Designing an antibody Fv against a bacterial cofactor-biosynthesis domain

The target is a dinitrogenase iron-molybdenum cofactor biosynthesis domain-containing protein from Bacteria, a family linked to building the metal cofactor of nitrogenase. The sequence used may be one domain of a longer protein.

Target sequence: MKLCIPTTSDEGLAAPVSGHFGRAPFYSFVDTESGAVDAVPNPGHEAVHPPDLVLGHTPGAVAVRGMGRGAYRRLSERGVRVLATGERDVESTLRAYRAGELKELDESELHAGGHH

The site combines the loop at Thr8 to Asp10, the stretch from Gly22 to Phe26, a strand and loop running from Asp38 to Val48, and a helical patch at Leu53, Gly56 and His57. It is a mixed surface. Pro25, Phe26, Val40, Pro41, Pro43, Val48 and Leu53 offer greasy contacts, while Asp10, Arg23, Asp38 and Glu46 bring charge.

The binder is an antibody Fv with two chains, VH and VL, each numbered sequentially from its own first residue. In the starting design, VH mostly covers the greasy strand and the helical patch. VL covers Thr8, Arg23, Pro25 and the loop around His45.

Starting design: VH: EVKLHQSGAELVNPGASVKISCKAPGYTSTNFLLEWVKQRPGHGLEWIGEIFQSLGLINYNEKFKDKATFTADTSSNTAYMQLSSLTSDDSAVYYCAKIHRNYWGQGTTVTVSS VL: DIELTQSPSSMYASLGERVTITCKASQDIEEDLNWFQQKPGKSPKTLIYHTEYRADGVPSRFSGSGSGQDYSLIISSLEFEDMGIYYCLQKFSKSKTFGGGTKLELK

The two are predicted to dock like this:
């Protein structure tokens, strides 16, 4: 399964988790079985809508620090699970995912109109 | 060291076209976001546009929309920029770049003769 | 198009000096501000992407900061090899734009 994590670098497993979904410099896509990481640069917020960039890479889930309601709805309606991560990097997020420790975000837990 | 390799210098007549290649040896990834940049002698950098082949994303600077055309061949990890209807204002060095990875091509000098 | 105004357009600085170069955008660009160095006859080199992150191989004396419309590149202690022209680029909009450049020369 492909897990998408917004990151601040393209350093693979060591890449730090971004606090921002839509403004992340990279989206790191990790194969949850092999641990292989493919990092995709963000071409710019208005160049492509961030949830559409992510959907273009066909993840089964995303793990985020936070997300706006619009992005959440866009991903969820396409069957992408939205998980919360408190971990600092891709490797620790992947480890938490494999252990079943990442909680699903509920829409009621998101900020309306914000870009957190 | 892995670099973007661009095609060689071009000396062309006014009204002609040129096609500049940009190749990343050793890459097979389709997640290629590539920027094209112009620099006339003694001038700053101008953004021409970008291509992200796997997303079908092509954006042009409005100034260059009728001048430049981007294509890519993912099987060879090669991107192309064609410049058409060349004038003396098109005489410049042209760069391709993967900005976030600090990969810049060596530049391709285009000289439009008078 | 989003305009970027770099300041100063040129400057002199001494070795070991702290240097600050600024880039002001005509609108909020949500921290998608990138910095480049170019030496005479060479390709540009990425220094900083997305306001604060150093590109691979860039010395730690280079840092970036800013938000909204106002951004800075800082060289904590100038070295001889840091001379050249510095450019900012916004990547927030579809049509990316460079600043006009800042020429940095040894005093």
């Amino acid at each position: 399964m492909k897990l998408c994590i917004p990151t601040t670098s393209d350093e693979g497993l060591a890449a730090p988790v971004s606090g921002h979904f839509g403004r992340a410099p990279f989206y790191s896509f990790v194969d949850t079985e092999s641990g292989a990481v493919d990092a995709v640069p963000n071409p710019g917020h208005e160049a492509v809508h961030p949830p559409d960039l992510v959907l273009g890479h066909t993840p089964g889930a995303v793990a985020v620090r936070g997300m706006g309601r619009g992005a959440y709805r866009r991903l969820s309606e396409r069957g992408v699970r939205v998980l919360a991560t408190g971990e600092r990097d891709v490797e620790s997020t992947l480890r938490a995912y494999r252990a079943g420790e990442l909680k699903e975000l509920d829409e009621s837990e998101l900020h309306a109109g914000g870009h957190h | 060291e892995v670099k973007l390799h661009q095609s060689g210098a071009e000396l062309v007549n006014p009204g002609a076209s040129v096609k500049i290649s940009c190749k990343a040896p050793g890459y097979t990834s389709t997640n290629f976001l590539l920027e094209w940049v112009k620099q006339r002698p003694g001038h700053g950098l101008e953004w021409i546009g970008e291509i992200f082949q796997s997303l079908g994303l092509i954006n042009y600077n409005e100034k260059f929309k009728d001048k430049a055309t981007f294509t890519a061949d993912t099987s060879s990890n090669t991107a192309y920029m064609q410049l058409s209807s060349l004038t003396s204002d098109d005489s410049a060095v042209y760069y391709c770049a993967k900005i976030h990875r600090n990969y810049w091509g060596q530049g391709t000098t285009v000289t439009v003769s008078s | 198009d989003i305009e970027l105004t770099q300041s100063p357009s040129s400057m002199y600085a001494s070795l070991g000096e702290r240097v600050t170069i600024t880039c002001k955008a005509s609108q909020d660009i949500e921290e998608d501000l990138n910095w480049f160095q170019q030496k005479p006859g060479k390709s540009p080199k990425t220094l900083i992407y997305h306001t604060e992150y150093r590109a691979d191989g860039v010395p730690s004396r280079f840092s970036g900061s800013g938000s909204g419309q106002d951004y800075s590149l800082i060289i904590s202690s100038l070295e001889f090899e840091d001379m050249g022209i510095y450019y900012c680029l916004q990547k927030f909009s579809k049509s990316k734009t460079f600043g006009g450049g800042t020429k940095l020369e040894l005093k």

Every structure and every outcome described here is a computed prediction, not a laboratory measurement. Each trial is compared with the baseline, meaning the best design so far, which at first is the starting design.

Problem: In the first trial, what happens when two VL swaps are made together, Glu30 to Arg in CDR-L1 and Lys91 to Arg in CDR-L3?

Solution: The pair scores level with the baseline, which stays as it was. Glu30 packs against the target's Arg23, and Arg30 does the same. Lys91 only grazes the loop from Asn42 to His45, and Arg91 grazes most of it too. With contacts so little altered, a level result is unsurprising.

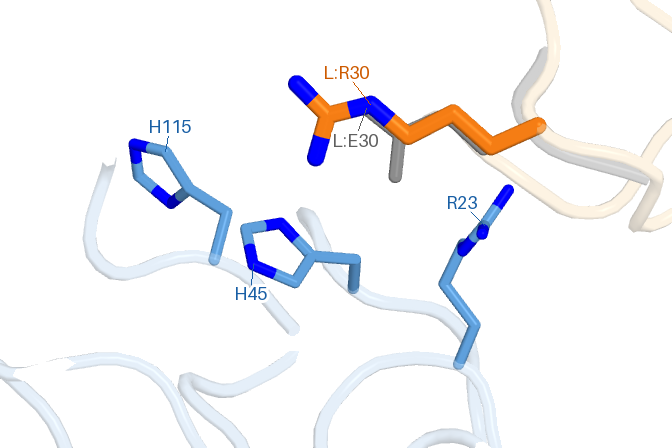
VL Glu30 to Arg, with the old side chain in gray, the new one in orange and target residues Arg23, His45 and His115 in blue. Only one of the repeated predictions is pictured each time, with dashes for its possible hydrogen bonds; only those that persist from model to model count as bonds in the text.

Problem: What if two CDR-L1 residues of VL change together, Glu30 to Leu and Asp32 to Phe?

Solution: This design scores above the baseline and becomes the new one, carrying Leu30 and Phe32 forward. Asp32 has only a glancing touch on Gly44, whereas Phe32 packs on Arg23, Gly44 and His45. Leu30 keeps the contact with Arg23 and adds His45. A salt bridge from VL Glu31 to Arg23 disappears. The likely gain is the broad aromatic face of Phe32, though the trial does not separate it from Leu30.

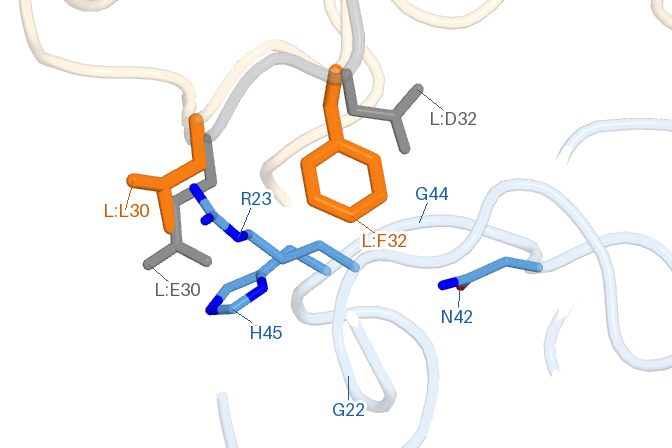
VL Asp32 to Phe and Glu30 to Leu, shown with target residues Gly22, Arg23, Asn42, Gly44 and His45.

Problem: How does the design respond to VH Leu57 to Glu, in CDR-H2, joined with VL Tyr49 to Phe, a framework position beside CDR-L2?

Solution: It scores far below the baseline, so neither swap is kept. Leu57 packs on Pro43, but Glu57 manages only a light touch on Val48. Phe49 still packs on Pro25 and Phe26, yet the side-chain hydrogen bond from Tyr49 to the backbone of Thr8 is gone, since Phe has no hydroxyl. Both losses could matter, and their shares cannot be told apart.

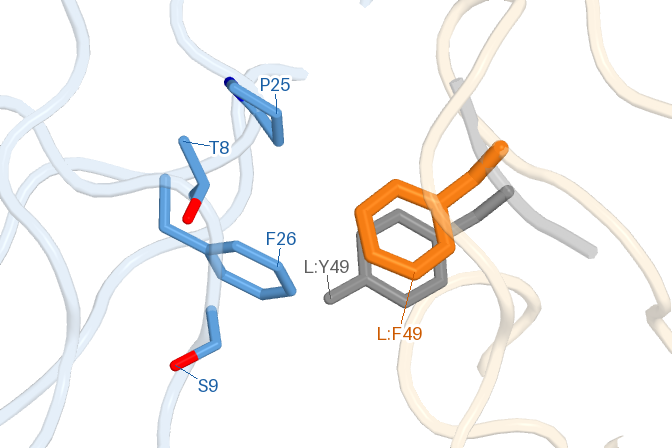
VL Tyr49 to Phe beside target residues Thr8, Ser9, Pro25 and Phe26.

Problem: What does VL Tyr49 to Phe do when its partner is instead Lys91 to Ala in CDR-L3, also in VL?

Solution: Again the result scores below the baseline, this time by a plain margin, and the baseline is unchanged. Phe49 keeps its packing on Pro25 and Phe26 and loses the hydrogen bond to Thr8, as before. Ala91 retains the backbone-to-backbone hydrogen bond that Lys91 makes with His45. The missing hydroxyl at position 49 is therefore the more likely cause, though losing the Lys91 side chain may contribute.

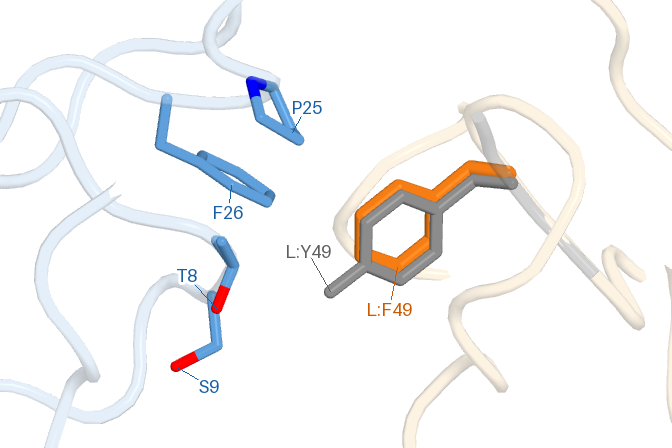
VL Tyr49 to Phe in its second pairing, with target residues Thr8, Ser9, Pro25 and Phe26.

Problem: Can VH Phe52 in CDR-H2 become Tyr while VL Leu30 in CDR-L1 returns to Glu?

Solution: The combination scores below the baseline, and both swaps are dropped. Phe52 packs on Val40, Pro41 and Pro43. Tyr52 gives up all three, turning to His57 for a hydrogen bond and some packing. Glu30 gains a salt bridge with Arg23 but no longer reaches His45. One plausible reading is that the new polar contacts do not repay the greasy packing lost at position 52.

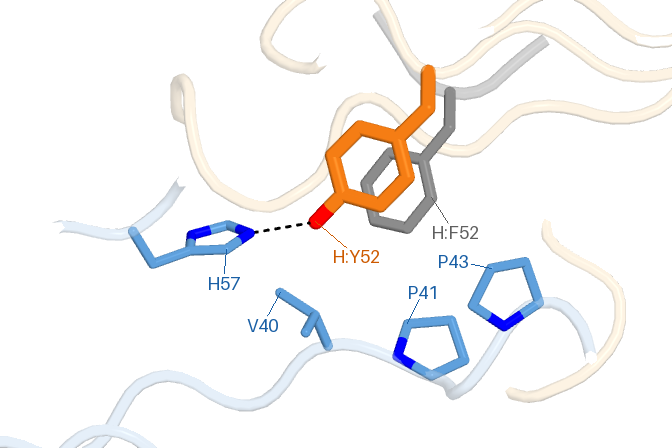
VH Phe52 to Tyr near target residues Val40, Pro41, Pro43 and His57.

Problem: If VL Leu30 goes to Glu once more, now with VH Leu57 to Val in CDR-H2, where does the design land?

Solution: It ends up level with the baseline, which is not replaced. Val57 trades Pro43 for Val48, one greasy contact for another. Glu30 barely meets Arg23 here, and the salt bridge seen in the previous trial does not form. Leu30 may thus be less essential than its packing suggests, unless Val57 makes up for its absence.

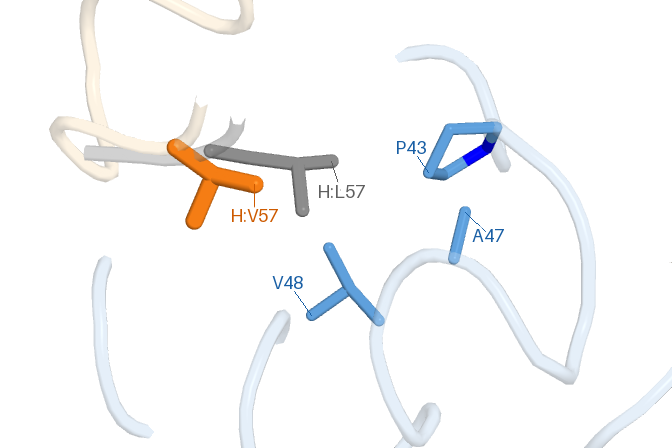
VH Leu57 to Val, with target residues Pro43, Ala47 and Val48.

Problem: What follows from two swaps in CDR-L2 of VL, His50 to Arg and Tyr53 to Ile?

Solution: Scoring below the baseline, the pair is set aside. Arg50 reproduces the contacts of His50, a side-chain hydrogen bond to the backbone of Arg23 and packing on Pro25. Ile53 holds on to Pro25 but loses Thr8. The clearer change is at position 53, where a smaller side chain without an aromatic ring probably covers less of the target.

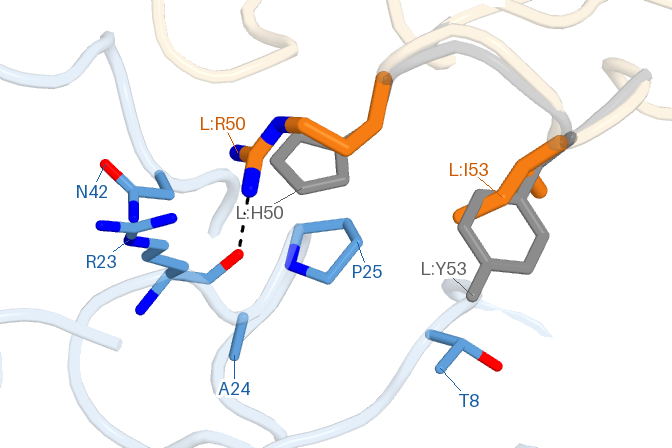
VL His50 to Arg and Tyr53 to Ile around target residues Thr8, Arg23, Ala24, Pro25 and Asn42.

Problem: How does the design fare with VH Ser54 to Ala in CDR-H2 and VL Leu30 to Arg in CDR-L1?

Solution: It scores below the baseline, and Ser54 and Leu30 remain. Ser54 touches His57 only lightly, and Ala54 has no steady contact at all. Arg30 still packs on Arg23 and exchanges its packing on His45 for a hydrogen bond. These local changes are small and do not clearly explain the drop.

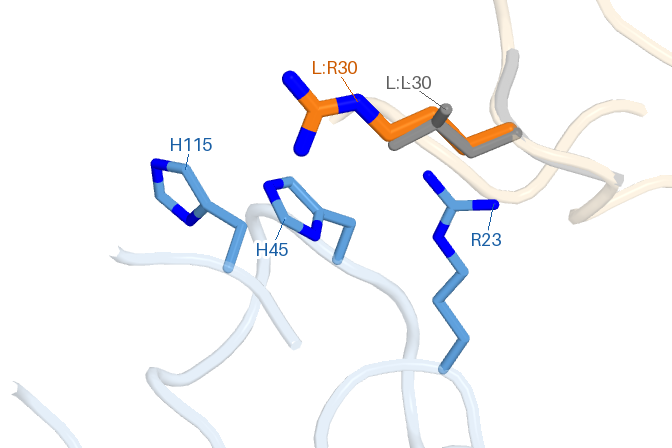
VL Leu30 to Arg with target residues Arg23, His45 and His115.

Problem: What is the effect of VH Ser54 to Ile in CDR-H2 together with VL Phe32 to Ser in CDR-L1?

Solution: The design scores far below the baseline, which is kept. Neither new side chain is placed reliably in the model, so their contacts cannot be read. What can be said is that Phe32 packs on Arg23, Gly44 and His45, and that Ser is too small and polar to offer a similar surface. That probably hurts, but Ile54 may share the blame.

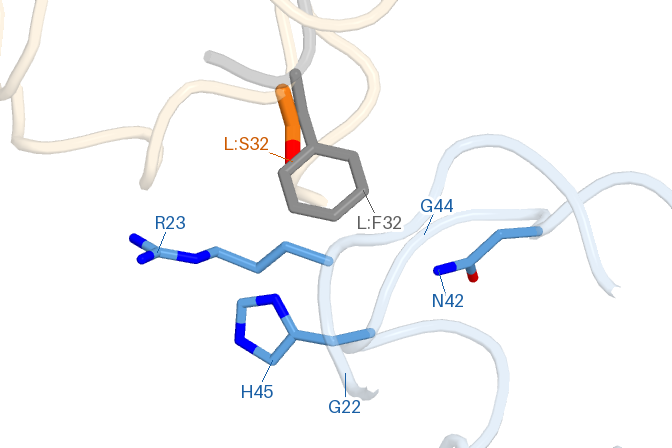
VL Phe32 to Ser near target residues Gly22, Arg23, Asn42, Gly44 and His45.

Problem: Within CDR-H2 of VH, what do Leu55 to Pro and Leu57 to Glu do as a pair?

Solution: Together they score below the baseline, and both leucines stay. Leu55 packs on Leu53 and His57 in the helical patch, while Pro55 reaches only Val48. Glu57 merely brushes Ala47, where Leu57 packs on Pro43. The likely cost is greasy contact, lost at both positions at once.

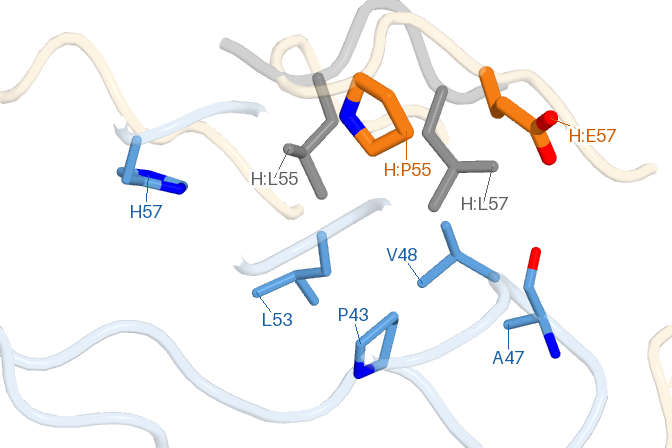
VH Leu55 to Pro and Leu57 to Glu, with target residues Pro43, Ala47, Val48, Leu53 and His57.

Problem: What happens on swapping VH Arg101 to Glu, in CDR-H3, and VL Tyr53 to Lys, in CDR-L2?

Solution: This pair scores far below the baseline and is not carried forward. Arg101 forms a salt bridge with the target's Asp10 and packs against it, whereas Glu101 makes only slight contact there. Lys53 keeps Thr8 but loses Pro25. Placing a negative side chain near a negative Asp10 is the likeliest problem, with the change at Tyr53 a possible second one.

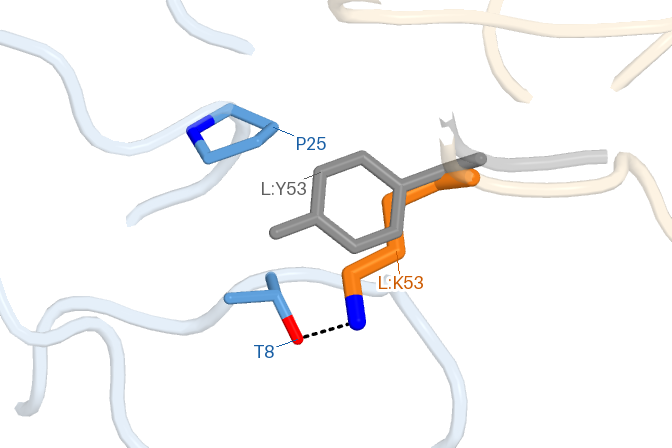
VL Tyr53 to Lys beside target residues Thr8 and Pro25.

Problem: Does the design tolerate VH Leu33 to Ile in CDR-H1 alongside VL Lys96 to Arg in CDR-L3?

Solution: The score falls below the baseline, so Leu33 and Lys96 are retained. Yet Ile33 packs on Pro41 and Pro43 just as Leu33 does, and Arg96 repeats the side-chain hydrogen bond to the backbone of Pro43. Some packing fades elsewhere, including VH Leu55 on His57 and VH Leu57 on Pro43. The contacts at the swapped positions themselves do not explain the result.

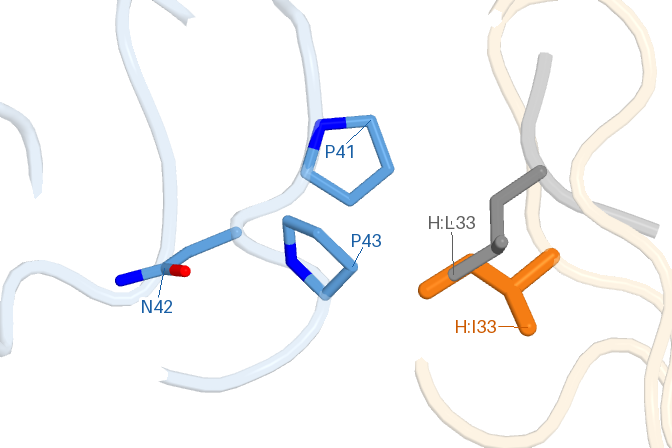
VH Leu33 to Ile with target residues Pro41, Asn42 and Pro43.

Problem: What do VH Leu57 to Lys in CDR-H2 and VL Glu52 to Phe in CDR-L2 bring?

Solution: Scoring above the baseline, this design replaces it, so Lys57 and Phe52 are carried forward. Lys57 leaves Pro43 and packs on Val48, perhaps through the long greasy part of its side chain. In VL, position 52 has no steady target contact before or after. VH Phe52 and VH Leu55 also gain packing, on Leu53 and Val48 respectively. Lys57 is the easier swap to connect with the gain, but the trial does not isolate it.

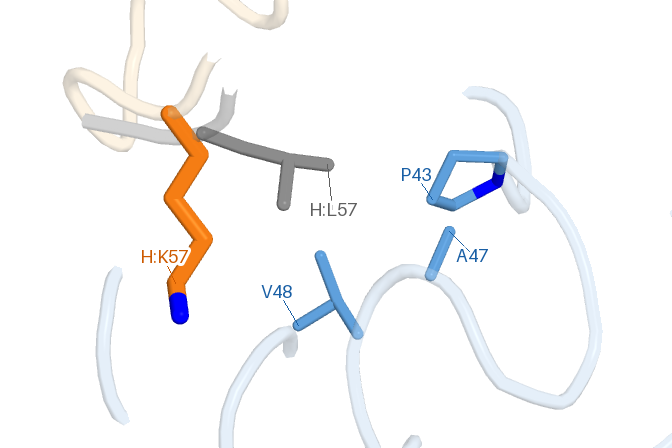
VH Leu57 to Lys near target residues Pro43, Ala47 and Val48.

Problem: How do two neighboring CDR-L3 swaps in VL, Lys91 to Tyr and Phe92 to Ser, change the design?

Solution: They score above the baseline and form the next one, with Tyr91 and Ser92 kept. Lys91 has a backbone-to-backbone hydrogen bond with His45, which Tyr91 replaces with packing on Pro43 and Gly44. Phe92 packs on His45 and Glu46 and bonds to both through its backbone, while Ser92 hardly meets Glu46. Contacts are both won and lost, so the likely benefit is an aromatic ring against proline at position 91. Which swap matters more is unresolved.

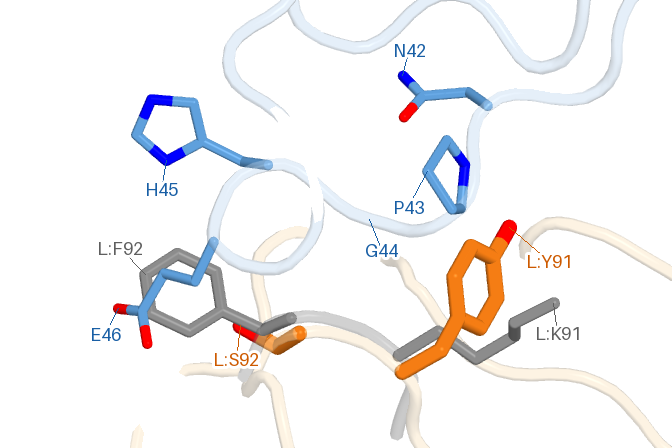
VL Lys91 to Tyr and Phe92 to Ser, with target residues Asn42, Pro43, Gly44, His45 and Glu46.

Problem: What is the outcome of VH Leu55 to Phe in CDR-H2 with VL Ser92 to Pro in CDR-L3?

Solution: The result scores far below the baseline, and both swaps are rejected. Phe55 packs on the same four residues as Leu55: Val48, Leu53, Gly56 and His57. Pro92 even gains a backbone-to-backbone hydrogen bond with Glu46. Elsewhere, VH Phe32 loses its packing on Asp38 and Val40, and VH Ser54 loses a hydrogen bond to His57. Contacts at the swapped positions give no reason for so large a drop.

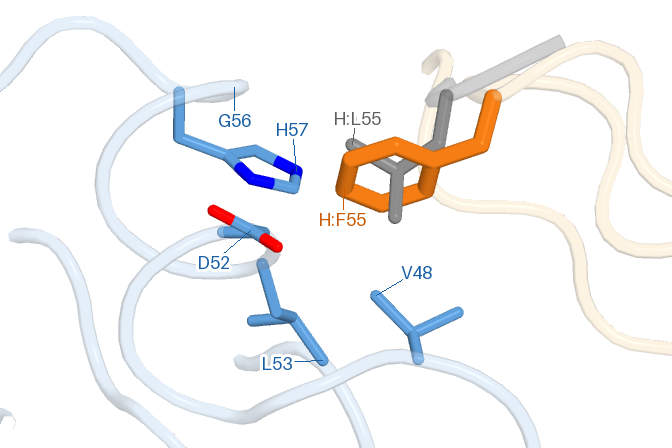
VH Leu55 to Phe around target residues Val48, Asp52, Leu53, Gly56 and His57.

Problem: What if VH changes at Leu33 to Gly in CDR-H1 and at Leu55 to Glu in CDR-H2?

Solution: This design scores far below the baseline, which stands. Leu33 packs on Pro41 and Pro43, but Gly33 has no side chain to do so and makes no steady contact. Glu55 just grazes Val48 and Leu53, where Leu55 packs on four residues. Two greasy anchors are weakened together, which fits the size of the loss without dividing it between them.

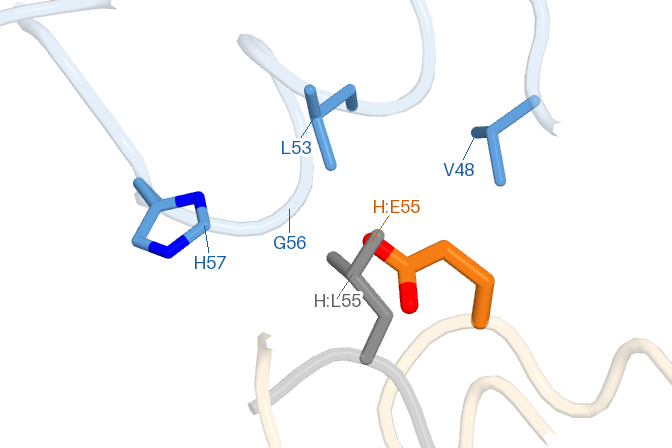
VH Leu55 to Glu with target residues Val48, Leu53, Gly56 and His57.

The overall best is therefore the design with VH Lys57 and VL Leu30, Phe32, Phe52, Tyr91 and Ser92. It scores far above the starting design, and its predicted interface is modelled with confidence.

Best design: VH: EVKLHQSGAELVNPGASVKISCKAPGYTSTNFLLEWVKQRPGHGLEWIGEIFQSLGKINYNEKFKDKATFTADTSSNTAYMQLSSLTSDDSAVYYCAKIHRNYWGQGTTVTVSS VL: DIELTQSPSSMYASLGERVTITCKASQDILEFLNWFQQKPGKSPKTLIYHTFYRADGVPSRFSGSGSGQDYSLIISSLEFEDMGIYYCLQYSSKSKTFGGGTKLELK

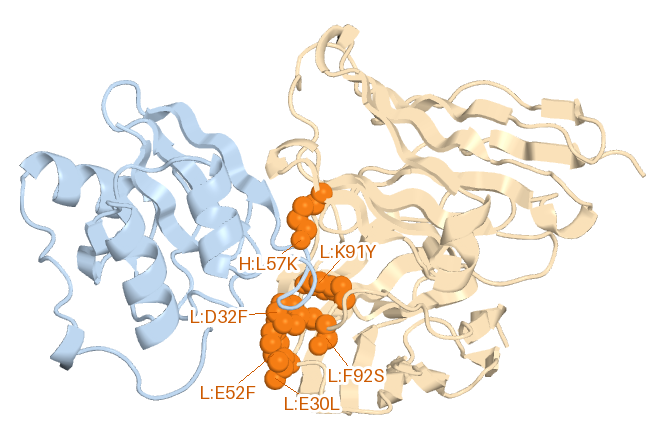
The whole final complex, with the target in pale blue, the binder in pale orange, and the side chains that differ from the start as orange spheres.

What does this target want from a binder? On the VH side, the predictions favor greasy side chains over the strand and helical patch: Leu33 on Pro41 and Pro43, Phe52 on Val40 and its neighbors, and Leu55 on Val48, Leu53, Gly56 and His57. Every replacement tried at these three positions scores lower, though always with a second swap present. At position 57, Lys appears in a gain, Val in a level result and Glu in two losses, so a side chain that packs on Val48 looks safer than Glu. Arg101 suits Asp10, and the predictions advise against a negative charge there.

On the VL side, they favor an aromatic residue at position 32, facing Arg23, Gly44 and His45. They also favor keeping Tyr49, whose hydroxyl reaches the backbone of Thr8, and Tyr53, which covers Thr8 and Pro25. Tyr91 on Pro43 looks useful, but its gain is shared with Ser92. His50 and Lys96 hold hydrogen bonds to the target's backbone, and Arg preserves both bonds without either pair scoring higher. Position 30 seems more forgiving, with Glu giving both a level result and a loss. Position 52 has no steady contact, so its part in the gain remains open.

The main things to avoid are small or polar replacements at the greasy anchors, and the assumption that matching contacts guarantee a matching score. Ile33 and Phe55 keep the contacts of the leucines they replace, and their designs still fall short.